Interviewer: The starting design is an antibody Fv against a PTS EIIB type-2 domain-containing protein, with residues numbered sequentially along each chain.

The target: MAQKRILCACGTGIATSTVVANKVRQLCKDNGIDATVDTCKVTEAAQRAVAIKADLIVGSTQVPGDTKGIPIVIGMAFLSGLKLPETKEKILEILKK

The starting design: VH: EVQLVESGGGLVQPGKSLKLSCEASGFTFSKEAMHWVRQAPGRGLESVAYIFPNGNIVKYADAVKGRFTVSRDNAKNLLFLQMNILKSEDTAMYYCARLDGKDDYWGQGTMVTVSS VL: DIQMTQSPSSLPASLGDRVTINCQASQDIWSFLNWYQQKPGKAPKLLIYYADRLADGVPSRFSGSGSGRDSSFTISSLESEDIGSYYCQQGDNVPYTFGPGTKLEIK

Co-folded model of the target and the binder:
């Protein structure tokens, strides 16, 4: 499988983006997905994702701006545990197509 | 109000089959993942199966893989558990559950007894 | 499947005691650890989710802590209505797995 590029975006701070990114990296590792996972502020996410041709944006909140059709998953589950299995499977579905 | 009502339990001989149902109401069933959890008399809780909201992804506990099949009918708000090749260790109260991580909803359970 | 262990298996205690139950997972489950109370003849009730967050309507005498592989659950001052069985449950991977339970009894 080709290497995937994932951008994790947070509206409140880099620390929460780092937590989400680490859990997404572990999800990818556990499922044999070769991925790079970067973090940014949510206000930068659309521009950054387009520039790096991201395969997925994982945002803690809504991502403003035009993401040019790049899939977005809201990753609050990684910070709360609420509906975590469903969030994980949605991410895997997007990355494995 | 969220309600989950299990049915289909009973006494069955080892090696036979039984199908459990769960009728859901009070929420948008097709948007929620569902679980089957069992509890043998006097014993602890044991997850049996998980099914994705649209039914396309299922997961099973090791103890039931290859014998049990979980499914759902979102048009009828029904969750099912097909139990094949039943063993005495499958004797338990079977609960239908919606486990969101903060908001849990459990049915009353339906008792399955596997005995010769 | 992620294996969960729990100690003690039985816990006799007096009203007003501070009670602590421990839970271990076979792998890192981060903070995806829940605690349930079950009374005889009833379905389980969620008390704590995400290791340390109180579920709605749960009294503040209940608390949880921990991350990674090790978690604990505390009742700060035991009340008579707290009799029952307590289970930890990992919420990291489906199918979820439960600890074997701790039976809390009043002396």
């Amino acid at each position: 499988m080709a290497q995937k590029r994932i951008l994790c975006a947070c509206g409140t701070g880099i620390a929460t983006s780092t937590v989400v990114a680490n859990k997404v990296r572990q999800l990818c590792k556990d499922n044999g997905i070769d991925a790079t996972v970067d973090t940014c502020k949510v206000t930068e996410a659309a521009q950054r994702a387009v520039a790096i041709k991201a395969d997925l944006i994982v945002g803690s909140t809504q991502v403003p701006g035009d993401t040019k059709g790049i899939p977005i998953v809201i990753g609050m589950a990684f910070l709360s545990g609420l509906k975590l299995p469903e969030t994980k499977e949605k991410i895997l579905e997007i990355l494995k197509k | 109000e969220v309600q989950l009502v299990e049915s289909g339990g009973g006494l069955v001989q080892p090696g036979k089959s039984l199908k459990l149902s769960c009728e859901a109401s009070g929420f948008t069933f097709s948007k929620e993942a569902m679980h089957w959890v069992r509890q043998a008399p006097g014993r602890g809780l044991e997850s049996v199966a998980y099914i994705f909201p649209n039914g396309n992804i299922v997961k099973y506990a090791d103890a039931v893989k290859g014998r049990f099949t979980v499914s759902r009918d979102n048009a009828k708000n029904l969750l099912f558990l097909q139990m094949n090749i039943l063993k005495s260790e499958d004797t338990a109260m079977y609960y239908c559950a919606r486990l969101d991580g903060k908001d849990d909803y459990w049915g009353q359970g339906t008792m399955v007894t596997v005995s010769s | 499947d992620i294996q969960m262990t729990q100690s003690p298996s039985s816990l006799p205690a007096s009203l007003g005691d501070r009670v602590t139950i421990n839970c271990q997972a076979s792998q890192d489950i981060w903070s995806f650890l829940n605690w349930y109370q079950q009374k005889p003849g009833k379905a389980p009730k969620l008390l704590i989710y995400y290791a340390d967050r109180l579920a709605d309507g749960v009294p503040s005498r209940f608390s949880g802590s921990g991350s990674g592989r090790d978690s604990s659950f505390t009742i700060s001052s035991l009340e008579s209505e707290d009799i029952g069985s307590y289970y930890c449950q990992q919420g990291d991977n489906v199918p979820y797995t439960f600890g074997p339970g701790t039976k809390l009894e009043i002396k």

How does it sit?

Designer: The structures and binding changes here all come from computation, not measurement. The binder centres on target residues 77 to 89. Light F32, Y50 and R53 gather around the target's F78 to G81, light D92 pairs with its K88, and light W30 leans on the helix carrying its K23. Heavy E32 and D100 hold target K83, while heavy Y50, F52 and I57 cover target P85, E86 and E89. This is the first working design, and a variant takes its place only by improving on it.

Interviewer: Following heavy Y50D and heavy G101L, how does binding compare?

Designer: It is predicted to be far worse. Heavy Y50 rests on target P85 and hydrogen-bonds to E86, which an aspartate might repel. Heavy G101 only grazes target G81 and L82. The variant has no reliable pose, so I can't divide the blame.

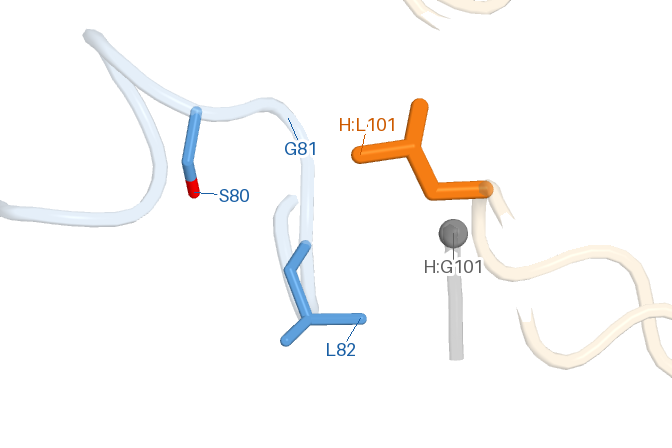
Heavy G101L near target S80, G81 and L82, with the old side chain gray, the new one orange and the target's residues blue. The close-ups each come from a single predicted structure, whose polar contacts are dashed; only those that persist from model to model count as bonds in the text.

Interviewer: How would you classify heavy Y50F with heavy I57F?

Designer: Strongly detrimental to predicted affinity, with no dependable placement. Phenylalanine at heavy 50 lacks the hydroxyl that bonds to target E86, and at heavy 57 it adds bulk where isoleucine meets target E89. Either could be responsible.

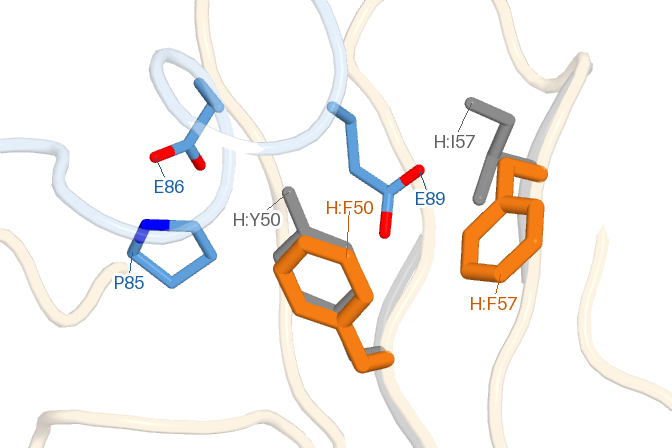
Heavy Y50F and I57F laid onto the earlier design's pose, near target P85, E86 and E89.

Interviewer: Do heavy G101R and light Y50G strengthen or weaken binding?

Designer: They are predicted to weaken it. The arginine brings a positive charge close to target K83. The glycine gives up the tyrosine's hydrogen bond to the target's F78 backbone and its packing against L79 and S80. Heavy D100 gains packing on target K83, but heavy A33 leaves target E86. Repulsion and lost contact plausibly both contribute.

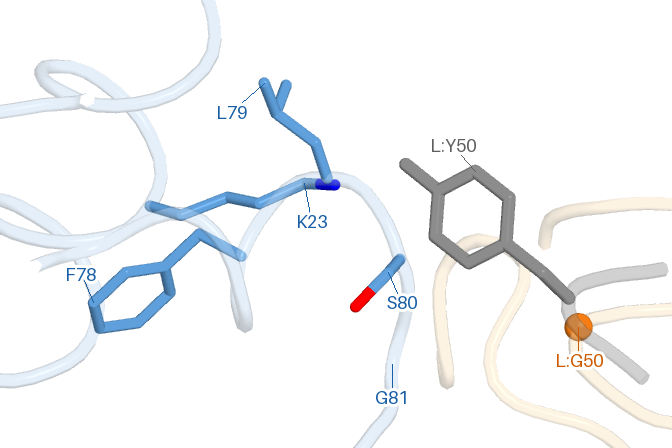
Light Y50G near target F78, L79 and S80.

Interviewer: Is heavy D100F with light Y49H likely to harm or help?

Designer: Likely to do great harm, by the prediction. Heavy D100 bonds to target K83 backbone to backbone, which phenylalanine could also do, and light Y49, in the framework, just brushes target S80. Those contacts don't explain the loss, and the new pose is uncertain.

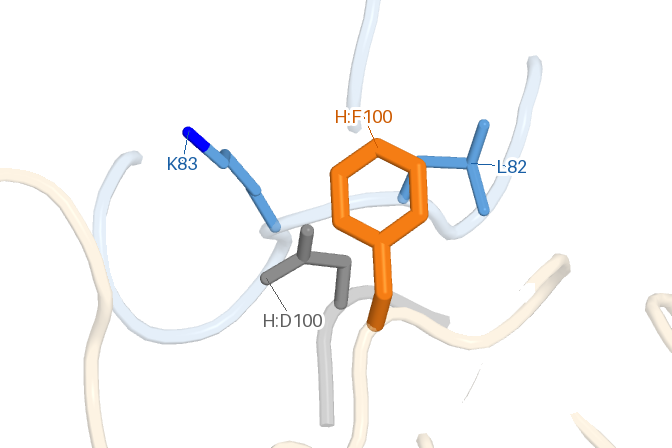
Heavy D100F near target L82 and K83.

Interviewer: What would heavy D100W with light F32Y do to the grip?

Designer: They strengthen the modelled grip, and this becomes the working design. Tryptophan lies against target K83, where aspartate offers a backbone bond, and a broad ring suits lysine's long hydrocarbon stem. Light Y32 keeps the packing on target K23, F78, G81 and L84 and adds a hydrogen bond to the F78 backbone. Either or both may account for the gain.

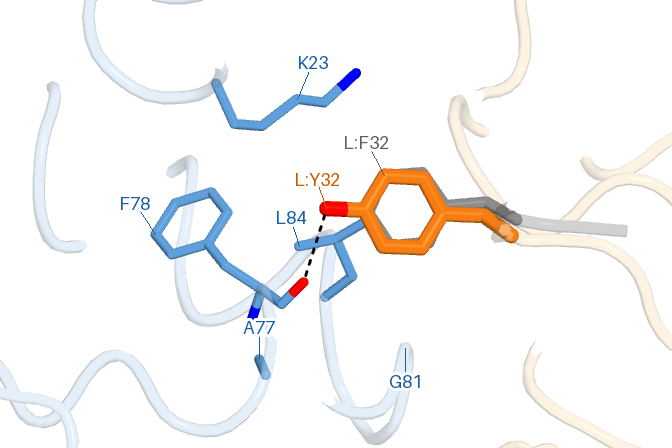
Light F32Y among target K23, F78, G81 and L84.

Interviewer: Is light R53P with light Y96D a gain, a loss or neutral?

Designer: A large predicted loss, with no trustworthy pose. Proline can't supply arginine's hydrogen bond to the target's L79 backbone, and aspartate puts a charge where a ring rests on target P85. Both look costly.

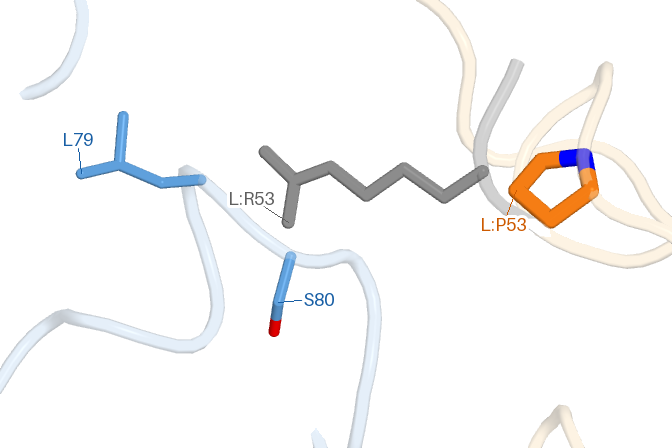
Light R53P near target L79 and S80.

Interviewer: How does light Y32L with light Y50M compare with the working design?

Designer: Its computed binding is far worse. Both tyrosine bonds to the target's F78 backbone disappear. Leucine only skims the patch the ring covers, and methionine keeps just target S80. Heavy W100 shifts from target K83 to S80 and G81, and heavy Y50 loses its bond to target E86. Hydrophobic bulk alone seems insufficient here.

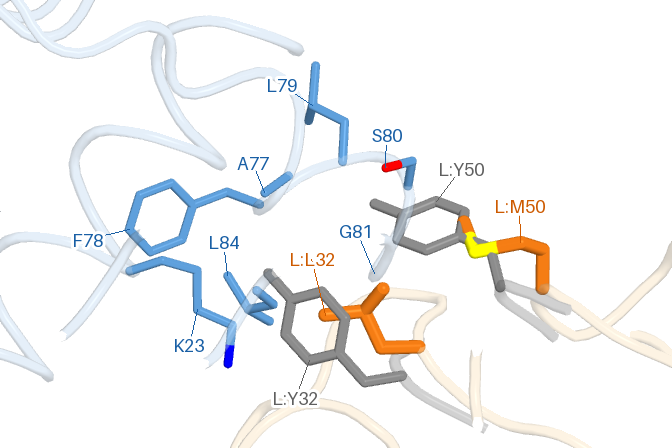
Light Y32L and Y50M near target K23, F78, S80 and L84.

Interviewer: Is heavy F52K with light G91Y enhancing, neutral or detrimental?

Designer: Severely detrimental in the prediction. Heavy F52 lies against target E86 and E89, so lysine might seem a good match, yet no convincing complex emerges. Light G91 sits at the edge of target L84, where a tyrosine may not fit, though that is a guess.

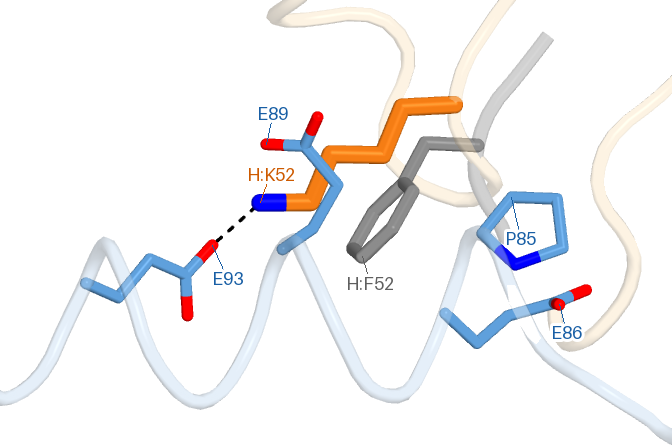
Heavy F52K near target P85, E86, E89 and E93.

Interviewer: Which way do heavy E32L and light D92T move binding?

Designer: They are predicted to weaken it greatly. In the working design, heavy E32 forms a salt bridge with target K83, and light D92 with target K23 and K88. The variant can't be placed reliably, but removing both acids probably leaves those lysines without charge partners.

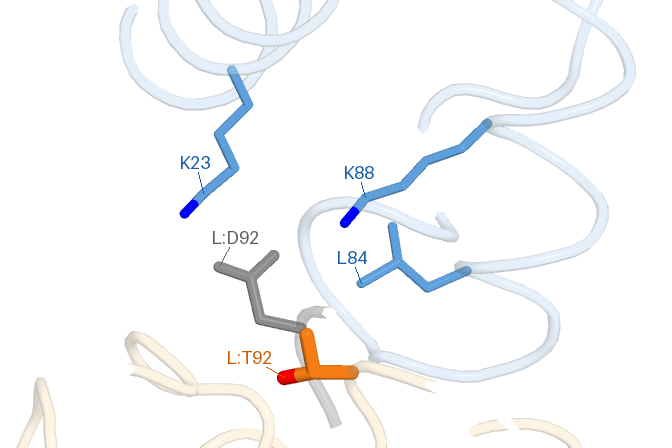
Light D92T near target K23, L84 and K88.

Interviewer: Should I expect harm or benefit from heavy I57Y with heavy G101M?

Designer: Considerable harm is expected. A ring replaces the isoleucine against target E89, and a long side chain replaces a glycine that hardly reaches target L82. Crowding or a changed loop shape is possible, but the pose is too uncertain to say.

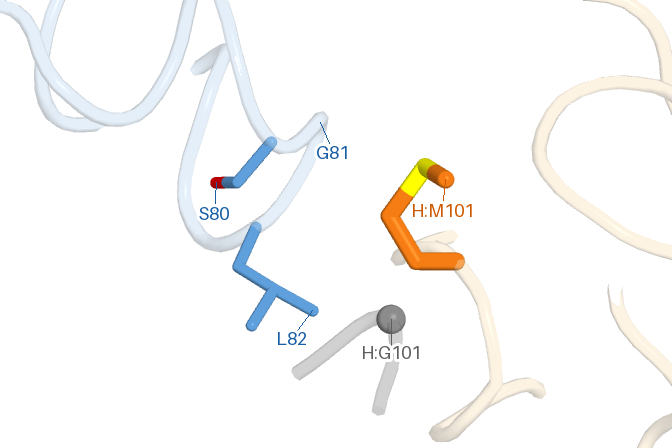
Heavy G101M near target S80, G81 and L82.

Interviewer: Would heavy L99G with heavy W100D tighten or loosen the grip?

Designer: They loosen the predicted grip. The restored aspartate touches target L82 and bonds to the K83 backbone, but the tryptophan's packing on that lysine is gone. This hints that the ring helps. However, heavy 99, with no steady target contact either way, could matter by supporting the loop.

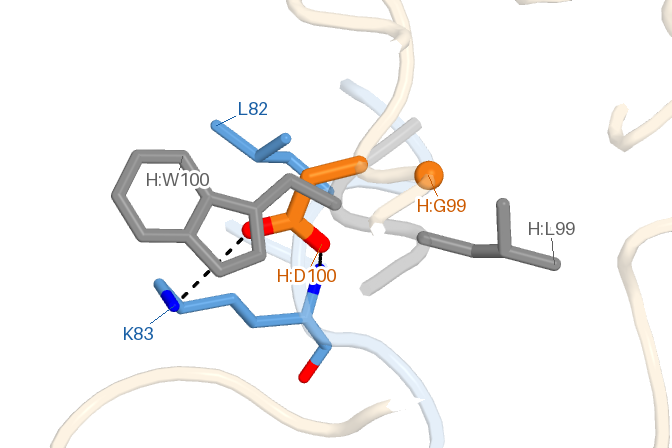
Heavy W100D and L99G near target L82 and K83.

Interviewer: What label goes on light Y49W with light Y50V?

Designer: A large loss in computed binding. Light 49 still rests on target L82, but valine merely brushes target S80 and G81 and makes no bond to the F78 backbone. Light Y32 also loses its packing on target F78, and heavy Y50 its bond to target E86. New contacts, including a salt bridge from heavy K59 to target E89, apparently don't compensate.

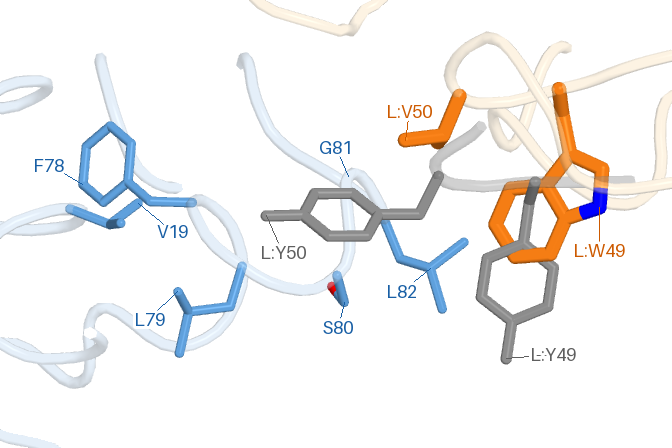
Light Y50V and Y49W near target F78, L79, S80 and L82.

Interviewer: After light Y32F and light Y96I, how does the binder compare?

Designer: It is predicted to bind far worse, and its placement is unresolved. Light 32 loses the hydroxyl that reaches the target's F78 backbone, and light 96 loses the ring on target P85. The starting design docks with light F32, so I suspect the isoleucine, although it isn't tested alone.

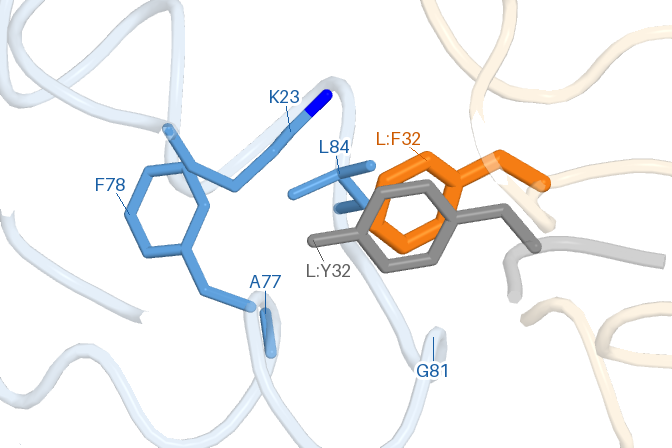
Light Y32F among target K23, F78, G81 and L84.

Interviewer: How do you class light Y49W with light G91M?

Designer: Strongly detrimental to modelled affinity. Tryptophan keeps the contact with target L82, and methionine, like glycine, scarcely meets target L84. The bond to the target's L79 backbone passes from light R53 to light Y50. Such small shifts don't explain so large a drop.

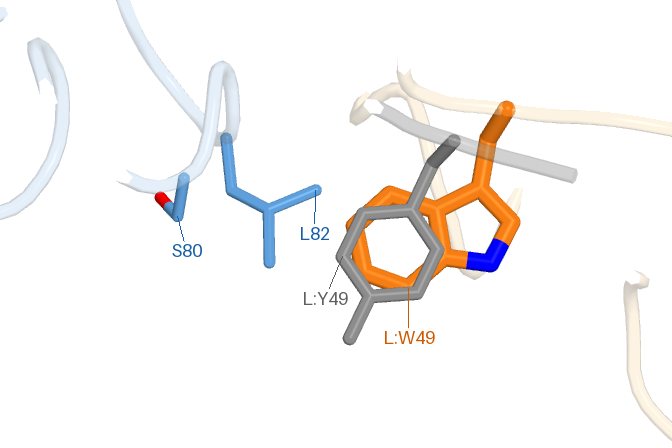
Light Y49W near target S80 and L82.

Interviewer: Is binding stronger or weaker with heavy G101D and light G91D?

Designer: Predicted to be much weaker, with no settled pose. These glycines lie beside target L82 and L84, respectively. Charges next to leucines may be unfavorable, or the loops may need glycine's small size and flexibility.

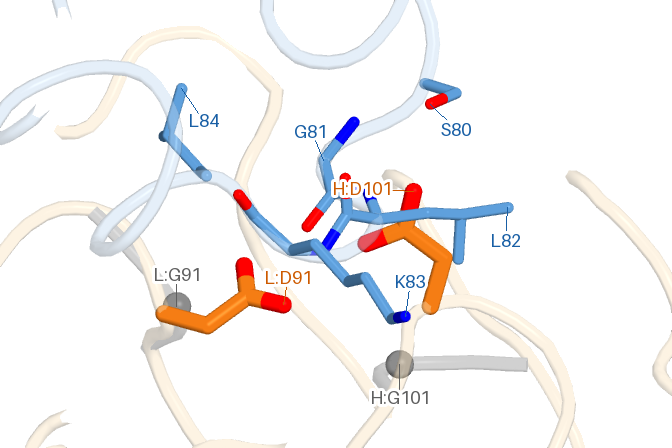
Heavy G101D and light G91D laid onto the earlier design's pose, near target L82, K83 and L84.

Interviewer: Is heavy I57L with light Y32V likely to help or hurt?

Designer: It is expected to hurt badly. Leucine reshapes the side chain meeting target E89, while valine has neither tyrosine's reach across target K23, F78, G81 and L84 nor its hydroxyl. The missing ring seems the likelier cause, but there is no reliable structure to confirm it.

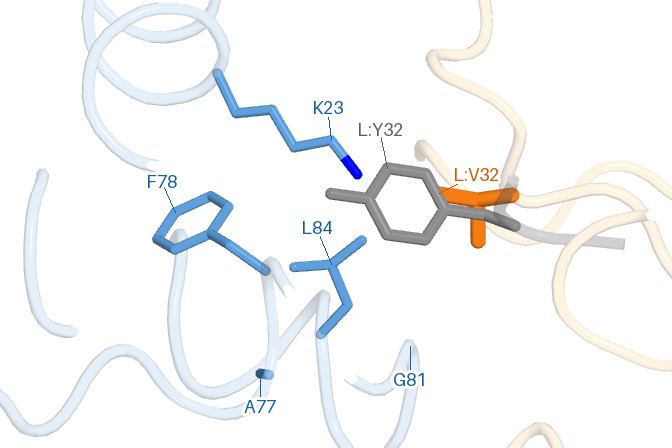
Light Y32V among target K23, F78, G81 and L84.

Interviewer: How would heavy W100Y with light G91V affect the grip?

Designer: The computed grip weakens sharply. Tyrosine still lies against target K83, and valine only grazes target G81 and L84, but heavy K102 and light Y49 both lose hold of target L82. A side chain at light 91 may disturb its neighbours, since every variant with one fares poorly, though always alongside another replacement.

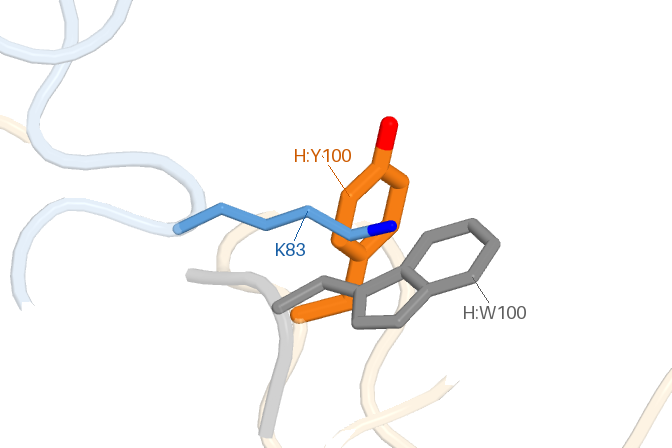
Heavy W100Y beside target K83.

Interviewer: Gain, loss or neutral for heavy F52S with heavy I57V?

Designer: A predicted gain, making this the working design. Serine gives up the ring's packing on target E86 and E89, while valine stays against E89. Heavy Y50 moves its hydrogen bond from target E86 to E89 and packs there too. The smaller neighbours may make room for that, apparently outweighing a new approach of heavy E32 to the like-charged target E86.

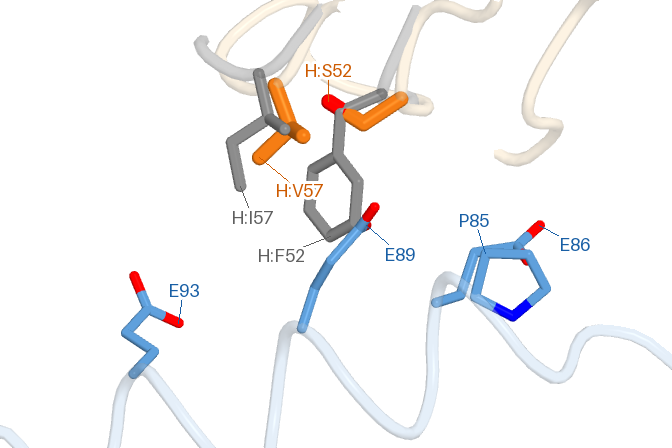
Heavy F52S and I57V near target P85, E86 and E89.

Interviewer: Which design is best overall?

Designer: This one, carrying heavy F52S, I57V and D100W with light F32Y. Its predicted binding is far better than the starting design's, and its interface is modelled with confidence.

Its sequence: VH: EVQLVESGGGLVQPGKSLKLSCEASGFTFSKEAMHWVRQAPGRGLESVAYISPNGNVVKYADAVKGRFTVSRDNAKNLLFLQMNILKSEDTAMYYCARLWGKDDYWGQGTMVTVSS VL: DIQMTQSPSSLPASLGDRVTINCQASQDIWSYLNWYQQKPGKAPKLLIYYADRLADGVPSRFSGSGSGRDSSFTISSLESEDIGSYYCQQGDNVPYTFGPGTKLEIK

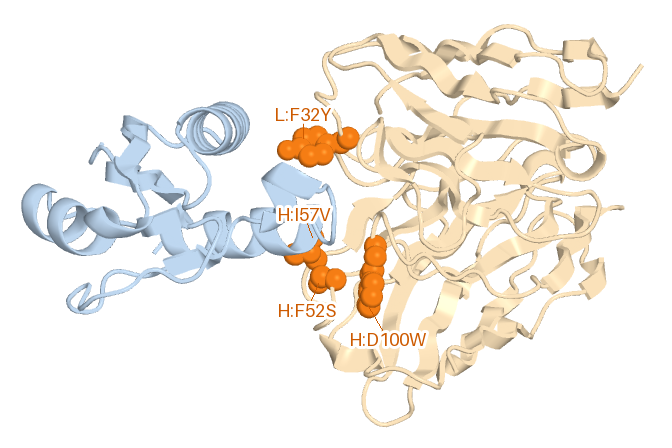
The final complex, with the target pale blue, the binder pale orange and side chains that differ from the start as orange spheres.

Interviewer: So what does this target want from a binder?

Designer: The predictions favor tyrosines at light 32 and 50, which both pack and hydrogen-bond to the target's F78 backbone, with light R53 bonding to the backbone of target L79. The target's lysines suit acids and broad rings: heavy E32 and W100 at K83, light D92 at K23 and K88, and light W30 at K23. Target P85 takes the rings of light Y96 and heavy Y50, whose hydroxyl reaches a target glutamate, and small side chains are favored nearby at heavy 52 and 57.

They disfavor stripping those tyrosines or acids, putting rings at heavy 57, and replacing the glycines at light 91 and heavy 101. Because the replacements all come in pairs, each preference at a single position remains an inference.